# Edits to a minibinder against a phage single-stranded DNA-binding protein

The target is a single-stranded DNA-binding protein from an uncultured Caudovirales phage.

Target sequence: MAFKFNPNAAEDRKYVSKAGTYTATVQASKQDYLPPRADLYARITFVTSEGETVFGDLFAKPDKNGGHERLEQFLAATASDEEIKEYVAGGELEVDESFLERILARAKGRTLKVRVTERKYTKKDGTEGVAYQASFFTRLPGGPAANPF

Starting binder: MEYYDKLSEEEKHEANFQLQMFLEAYKEDNGKEPTVEDLEKIKKENPHFNEKYFMVIKEYLESKQ

Backbone model:
């Protein structure tokens, strides 16, 4: 029988449990689809300066206003000055699997401010649960370089 | 016995998100909750449907059926 190794099994791993603004590092990401519509998205794992984990999501589908507000915030928060010039020079950006893969590979290990908000959901047993998610992104004054906490 | 209960904490976070988004989108498009048969059809029609999330959603719907 196989198992997935958790390299932090001996540590007291914690998740963000309070809404607010945190300094965080992009630790990991992956892409997936949301049936039934099969919308493409990327899930990002953030680790705060206090060692807590929180997830955020970037969607390929435009938001209700026809734009990509969250994606733009994320790019502005995590991109180097040269990458920002690249995005500006490219005009309209097509948000597909390869674009999301590229921007997330660039963002790994970089730091930003994330605003964590509460999200209510219905649990399997019918009761209400609360999840925390990184919903808004802001560039640090010193830029997105790796944060040595 | 339940597939969900055996998932890691990170996998549970992912599965809960996928379940919620699936139910919301389905209700928005169809005006009702899906049946297991509806889920099976969607799985067959969507090659990107992750097996892990399919199993969690199926367990949820079976518990309501």
């Amino acid at each position: 029988m196989a198992f997935k190794f958790n390299p932090n099994a001996a540590e007291d791993r914690k998740y963000v449990s309070k809404a607010g603004t945190y300094t965080a590092t992009v630790q990991a990401s992956k892409q997936d689809y949301l049936p039934p519509r099969a919308d493409l998205y990327a899930r990002i794992t953030f680790v705060t300066s206090e060692g807590e984990t929180v997830f955020g999501d970037l969607f390929a589908k435009p938001d209700k206003n026809g734009g990509h507000e969250r994606l733009e915030q994320f790019l502005a928060a995590t991109a180097s000055d040269e990458e920002i010039k690249e995005y500006v020079a490219g005009g309209e950006l097509e948000v597909d699997e390869s674009f999301l893969e590229r921007i997330l590979a660039r963002a790994k290990g970089r730091t930003l401010k994330v605003r964590v908000t509460e999200r209510k959901y219905t649990k399997k047993d019918g009761t209400e649960g609360v999840a925390y998610q990184a919903s808004f992104f802001t560039r640090l004054p010193g830029g997105p370089a790796a944060n040595p906490f | 016995m339940e597939y969900y209960d055996k998932l890691s904490e990170e996998e549970k976070h992912e599965a809960n998100f996928q379940l919620q988004m699936f139910l919301e989108a389905y209700k928005e498009d169809n005006g009702k909750e899906p049946t297991v048969e509806d889920l099976e059809k969607i799985k067959k029609e969507n090659p990107h449907f992750n097996e892990k999330y399919f199993m969690v959603i199926k367990e949820y719907l079976e518990s309501k059926q």

All structures and binding effects described here are computed predictions, not experimental findings.

Mutant 1. The binder receives aspartate in place of Glu10, a helix 2 residue resting against target Phe55, and lysine in place of Glu45, which lies in helix 3 without lasting target contact. Think of the pair as a predicted upgrade to binding; it becomes the running best. Asp10 keeps Phe55, forms a salt bridge with target Arg13 and hydrogen-bonds to target Tyr15, including through backbone, although it sits near the like-charged target Glu11. Lys45 makes no contact. The shorter acid plausibly fits this loop better, but the edits are not tested separately.

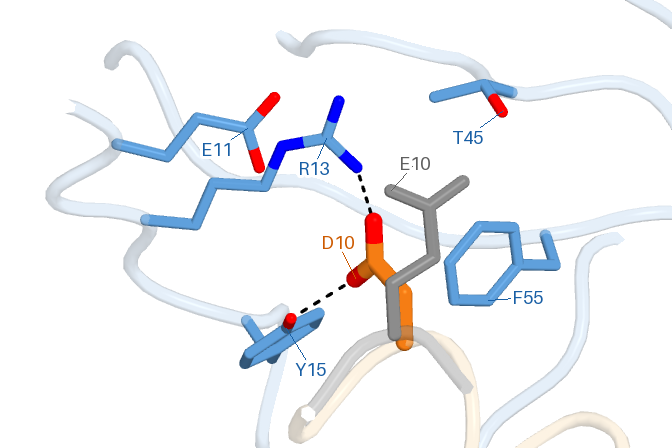
Aspartate in place of binder Glu10, with the old side chain gray, the new one orange and target residues, including Glu11, Arg13, Tyr15 and Phe55, blue. In every panel, a dashed line is a polar contact in that particular model; the text counts only contacts that most of the models share.

Mutant 2. The edit is threonine in place of Ser8, a binder loop residue that grazes target Asn8. Predicted affinity is about maintained, and the edit is not kept. Thr8 has no persistent contact, suggesting a peripheral position, and a new hydrogen bond from binder Tyr53 to target Lys30 brings no evident benefit.

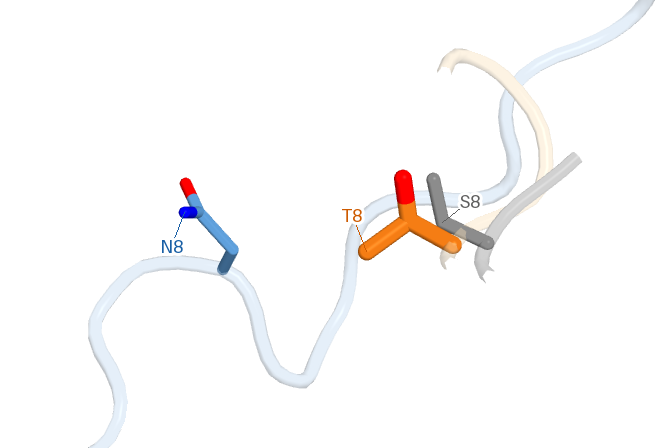
Threonine in place of binder Ser8, with target Asn8.

Mutant 3. The binder takes glutamate in place of Asp10, which engages target Arg13, Tyr15 and Phe55, and lysine in place of Glu28, a helix 2 residue salt-bridged to target Arg37. Against the running best, modelled binding is far weaker. Glu10 retains Arg13 and Phe55 but loses the Tyr15 hydrogen bonds, and Lys28 finds no partner. New salt bridges to target Lys124 and Arg119 do not compensate. Glutamate may be too long to meet Tyr15, though either edit could contribute.

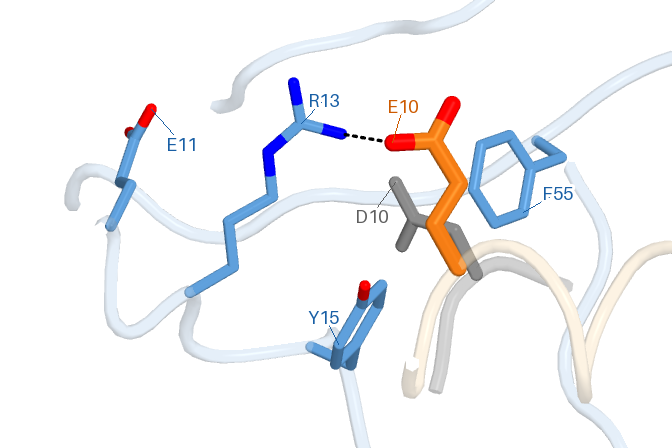
Glutamate in place of binder Asp10, with target Glu11, Arg13, Tyr15 and Phe55.

Mutant 4. This mutant has asparagine in place of Asp10, the partner of target Arg13 and Tyr15, and tyrosine in place of Phe22, which lies in helix 2 against target Pro35 and Pro36. Following these edits, the complex shows severely impaired predicted binding. The binder cannot be placed reliably, so new contacts cannot be read. Either the lost charge or a hydroxyl beside the prolines could be responsible.

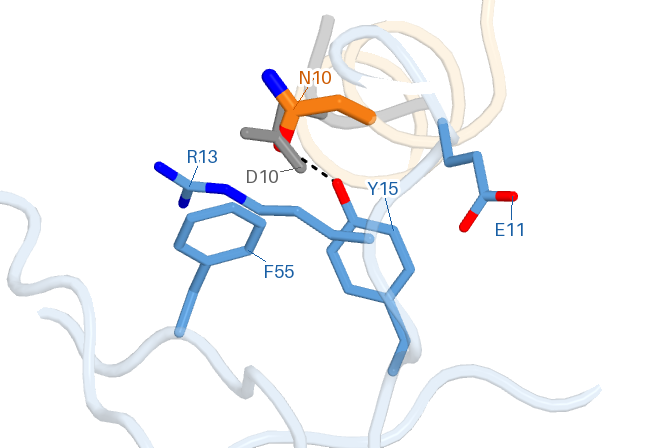
Asparagine in place of binder Asp10, with target Glu11, Arg13, Tyr15 and Phe55.

Mutant 5. The edits are histidine in place of binder Tyr4, in helix 1 and without sustained target contact, and glutamine in place of Glu14, in helix 2, which pairs with target Lys30 and leans on target Arg43. The two together are predicted to weaken binding and are dropped. Gln14 exchanges the salt bridge for hydrogen bonds to target Tyr41 and Arg43, while His4 stays off the target. These contacts do not clearly explain the decline.

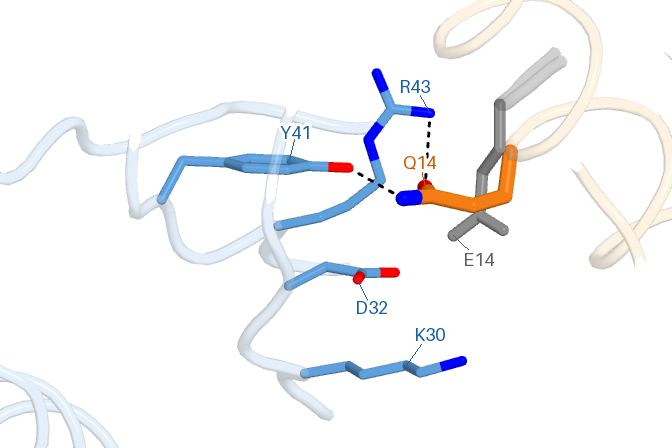
Glutamine in place of binder Glu14, with target Lys30, Asp32, Tyr41 and Arg43.

Mutant 6. The sole edit is asparagine in place of binder Asp10, which holds target Arg13 and Tyr15. Here, predicted binding gets much worse, and no dependable binding geometry emerges. Asparagine has nearly the shape of aspartate, so the negative charge facing Arg13 is probably needed. This edit alone suffices to account for mutant 4, leaving the effect of Tyr22 unknown.

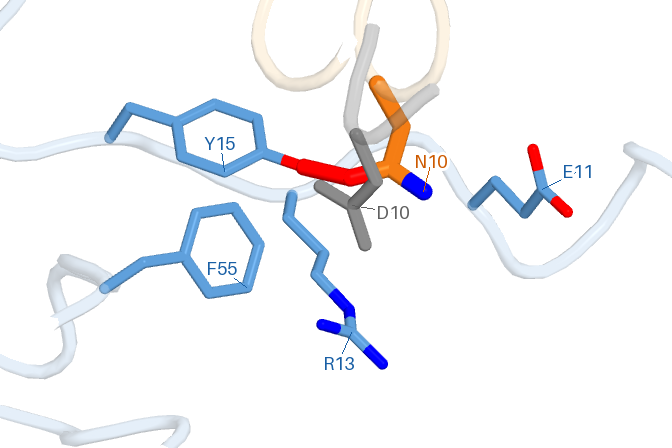
Asparagine in place of binder Asp10, beside target Glu11, Arg13, Tyr15 and Phe55.

Mutant 7. The binder carries lysine in place of Asp10, which is salt-bridged to target Arg13 and close to target Glu11. Think of this as a large downgrade to predicted binding. The binder's position is again uncertain. Although lysine could in principle pair with Glu11, a long, positive side chain probably suits neither Arg13 nor the close approach to target Tyr15.

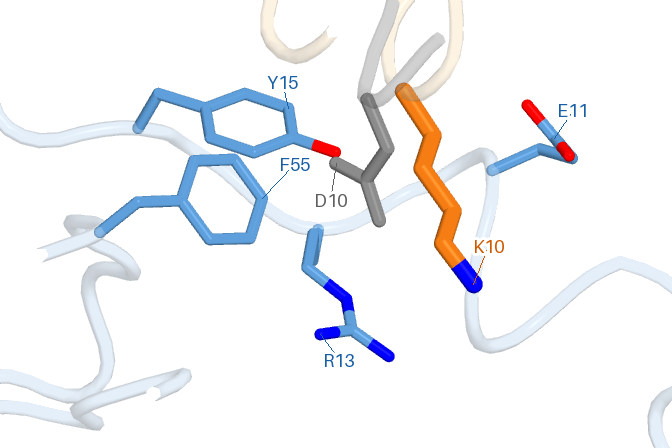
Lysine in place of binder Asp10, with target Glu11, Arg13, Tyr15 and Phe55.

Mutant 8. The edit is tyrosine in place of Phe49, a binder loop residue touching target Pro35. Predicted affinity is improved, and this mutant becomes the running best. Tyr49 lies against target Tyr33, Leu34, Pro35 and Ala38 and hydrogen-bonds to the backbone of Pro36 and Ala38, while binder Gln18 loses its bond to the Tyr33 backbone. In this design, the hydroxyl may help by meeting exposed backbone groups while the ring preserves nonpolar contact.

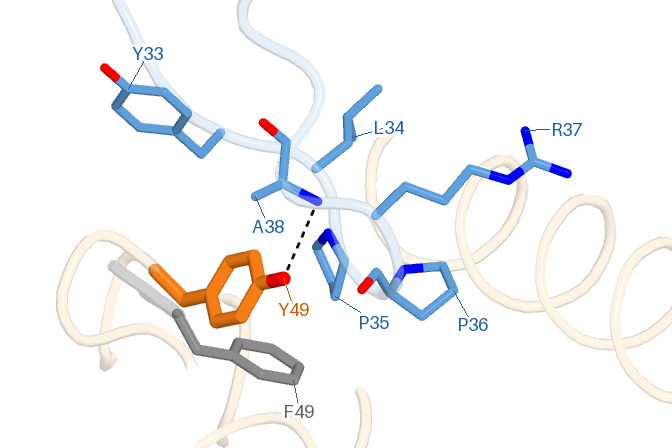
Tyrosine in place of binder Phe49, with target Tyr33 through Ala38.

Mutant 9. The binder has tyrosine in place of Glu28, the salt-bridge partner of target Arg37. Against the running best, computed binding is roughly equivalent, and Glu28 stays. Tyr28 only brushes Arg37. The salt bridge appears dispensable, perhaps because neighbouring binder Asp29 can also pair with this arginine.

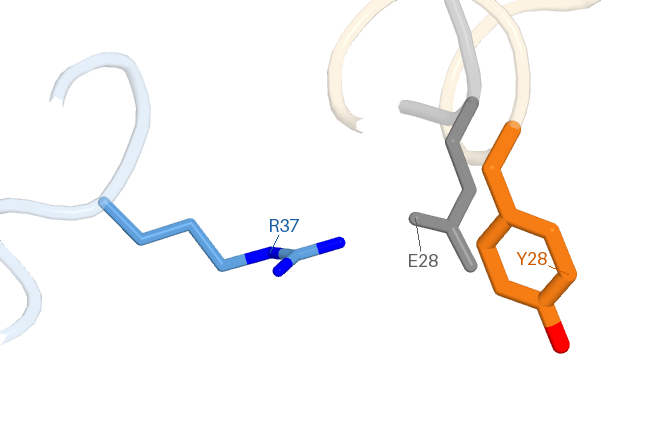
Tyrosine in place of binder Glu28, with target Arg37.

Mutant 10. The edits are glutamine in place of binder Asp10, which contacts target Arg13, Tyr15 and Phe55, and valine in place of Ile42, which rests on target Pro36 from helix 3. Following them, the modelled complex shows greatly impaired binding, with no trustworthy placement of the binder. Glutamine is both longer than aspartate and uncharged, so the result fits the earlier position 10 mutants, but Val42 cannot be judged separately.

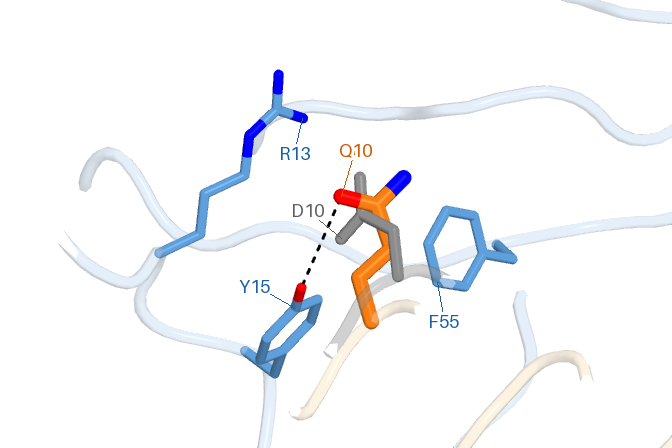
Glutamine in place of binder Asp10, with target Arg13, Tyr15 and Phe55.

Mutant 11. Helix 2 receives arginine in place of His13, which lies against target Tyr15 and Phe55, and threonine in place of Glu14. In the running best, Glu14 pairs with target Lys30 and contacts Tyr41 and Arg43, but sits near the like-charged Asp32. The pair is predicted to strengthen binding and becomes the running best. Binder Arg13 keeps both aromatic partners, Thr14 hydrogen-bonds to target Arg43, and binder Gln18 gains a bond to Asp32 as binder Asn50 loses one. Arginine may cover the rings well, or a compact polar residue may suit position 14. Removing the acid seems an insufficient explanation, since mutant 5 also removes it, and neither edit can take sole credit.

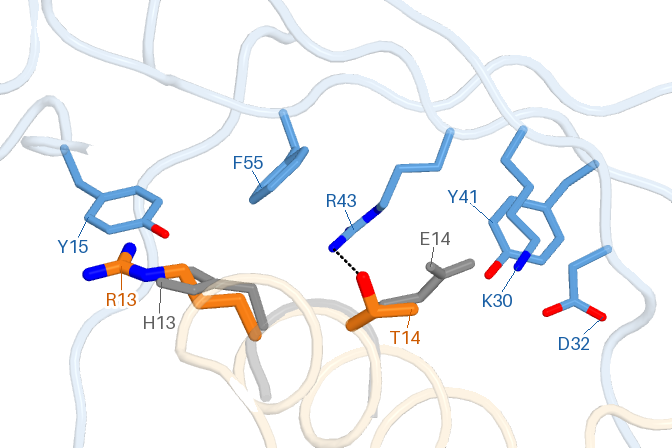
Arginine in place of binder His13 and threonine in place of Glu14, with target Tyr15, Lys30, Asp32, Tyr41, Arg43 and Phe55.

Mutant 12. The binder takes tyrosine in place of Asn50, a loop residue skimming target Lys30 and Asp32, and aspartate in place of Glu59, a helix 4 residue in marginal contact with target Lys124. With these edits, predicted binding gets worse, and both are discarded. Neither new residue engages the target, and binder Tyr49 loses target Leu34 and its bonds to the target backbone. A bulky neighbour may disturb the binder loop, but the cause is unresolved.

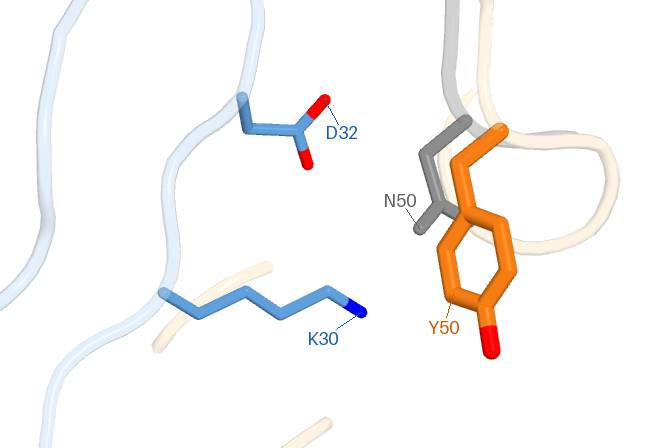
Tyrosine in place of binder Asn50, with target Lys30 and Asp32.

Mutant 13. This mutant has threonine in place of binder Phe22, which covers target Pro35 and Pro36, and arginine in place of Asn46, a loop residue just reaching target Ala38. Think of the pair as about neutral for predicted binding; it is not kept. Thr22 gives up Pro36 but touches Pro35 and hydrogen-bonds to its backbone. Arg46 settles against Ala38, and binder Phe54 reaches Pro35. These gains may offset the missing ring.

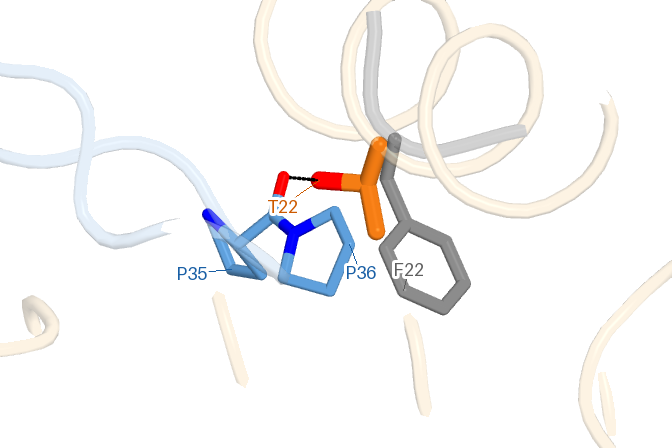
Threonine in place of binder Phe22, with target Pro35 and Pro36.

Mutant 14. The edits are isoleucine in place of binder Met21, in helix 2 against target Leu34 and Phe59, and phenylalanine in place of Tyr60, in helix 4 against target Lys124. Predicted affinity is essentially maintained, and the running best stands. Ile21 keeps only Leu34, and Phe60 still meets Lys124. Both edits preserve nonpolar surface, which may be sufficient here.

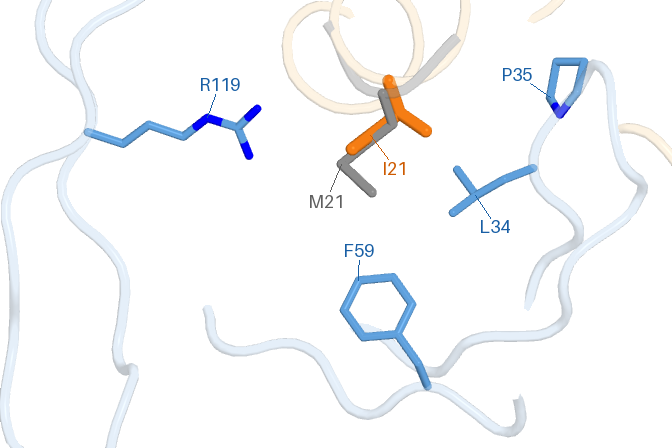
Isoleucine in place of binder Met21, with target Leu34, Pro35, Phe59 and Arg119.

Mutant 15. The binder carries arginine in place of Glu28, which pairs with target Arg37, and arginine in place of Glu59, which grazes target Lys124. Against the running best, modelled binding is about equivalent, and neither edit is retained. Neither arginine holds a target contact, and binder Met1 leaves Lys124. Tolerance of a positive charge at position 28 suggests that the loss in mutant 3 arises mainly from Glu10.

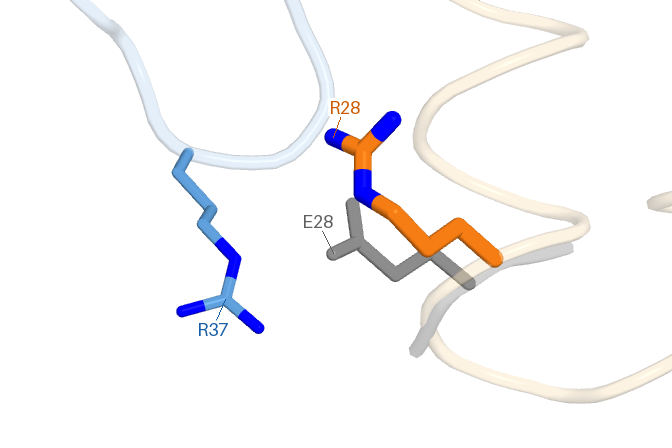
Arginine in place of binder Glu28, with target Arg37.

Mutant 16. The edit is phenylalanine in place of binder Tyr49, which touches target Tyr33, Leu34, Pro35 and Ala38 and bonds to the backbone of Pro36 and Ala38. Following this reversion, the complex shows about unchanged predicted binding, and Tyr49 stays. Phe49 retains only Pro35, but binder Gln18 switches from target Asp32 to the Tyr33 backbone, and binder Asn50 regains Asp32. These bonds may compensate, and the advantage seen in mutant 8 seems to depend on the surrounding sequence.

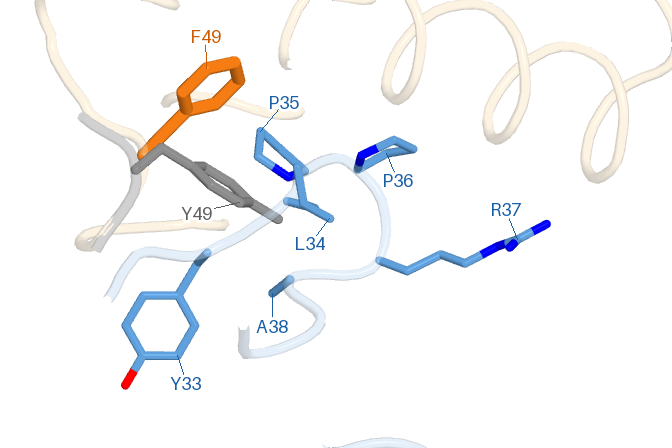
Phenylalanine in place of binder Tyr49, with target Tyr33 through Ala38.

Mutant 17. The binder again has threonine in place of Ser8, a loop residue now without regular target contact. The edit is predicted to leave binding about unchanged and is not kept. Thr8 also stays clear of the target, consistent with a position outside the interface.

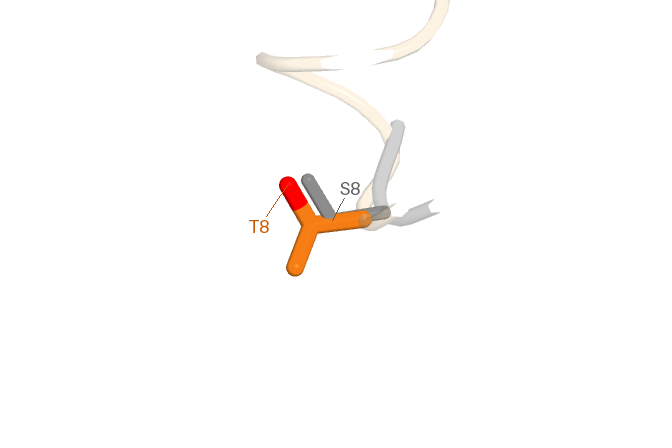
Threonine in place of binder Ser8, with no target residue near enough to be drawn.

The best design overall is mutant 11, which carries Asp10, Arg13, Thr14, Lys45 and Tyr49. Its predicted binding is far stronger than that of the starting binder, and its interface is modelled with confidence.

Final binder: MEYYDKLSEDEKRTANFQLQMFLEAYKEDNGKEPTVEDLEKIKKKNPHYNEKYFMVIKEYLESKQ

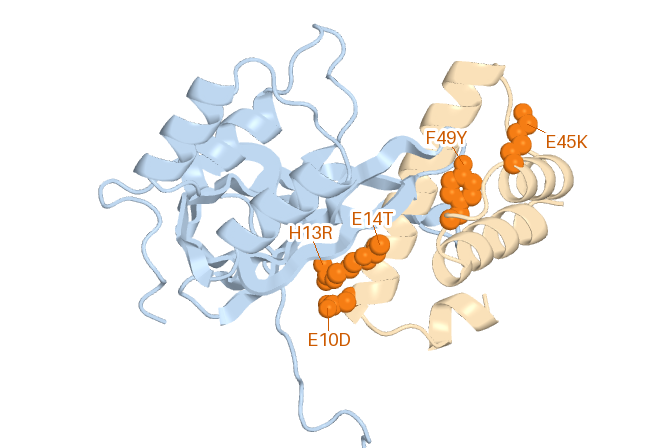
The final complex, with the target pale blue, the binder pale orange and side chains that differ from the start as orange spheres.

The predictions favor an interface carried mainly by binder helix 2, with the clearest requirement at position 10: a short, acidic aspartate facing target Arg13, Tyr15 and Phe55. Arginine at binder position 13, against Tyr15 and Phe55, and threonine at 14, bonded to target Arg43, are favored as a pair. Binder Phe17 lies across target Tyr41, Arg43, Asp57 and Phe59, and Gln18 bonds to Asp32 and Tyr41, though neither is varied.

Around target Tyr33 to Ala38, the models accept nonpolar methionine or isoleucine at binder position 21 and an aromatic ring at 49, where tyrosine is helpful or neutral depending on context. Binder Phe22 and Ile42 cover the target prolines, although threonine at 22 is tolerated alongside Arg46. Binder positions 8 and 28 appear permissive.

The predictions argue most strongly against neutralizing, reversing or lengthening the acid at binder position 10. They also disfavor His4 with Gln14 and Tyr50 with Asp59, without showing which member of each pair is responsible.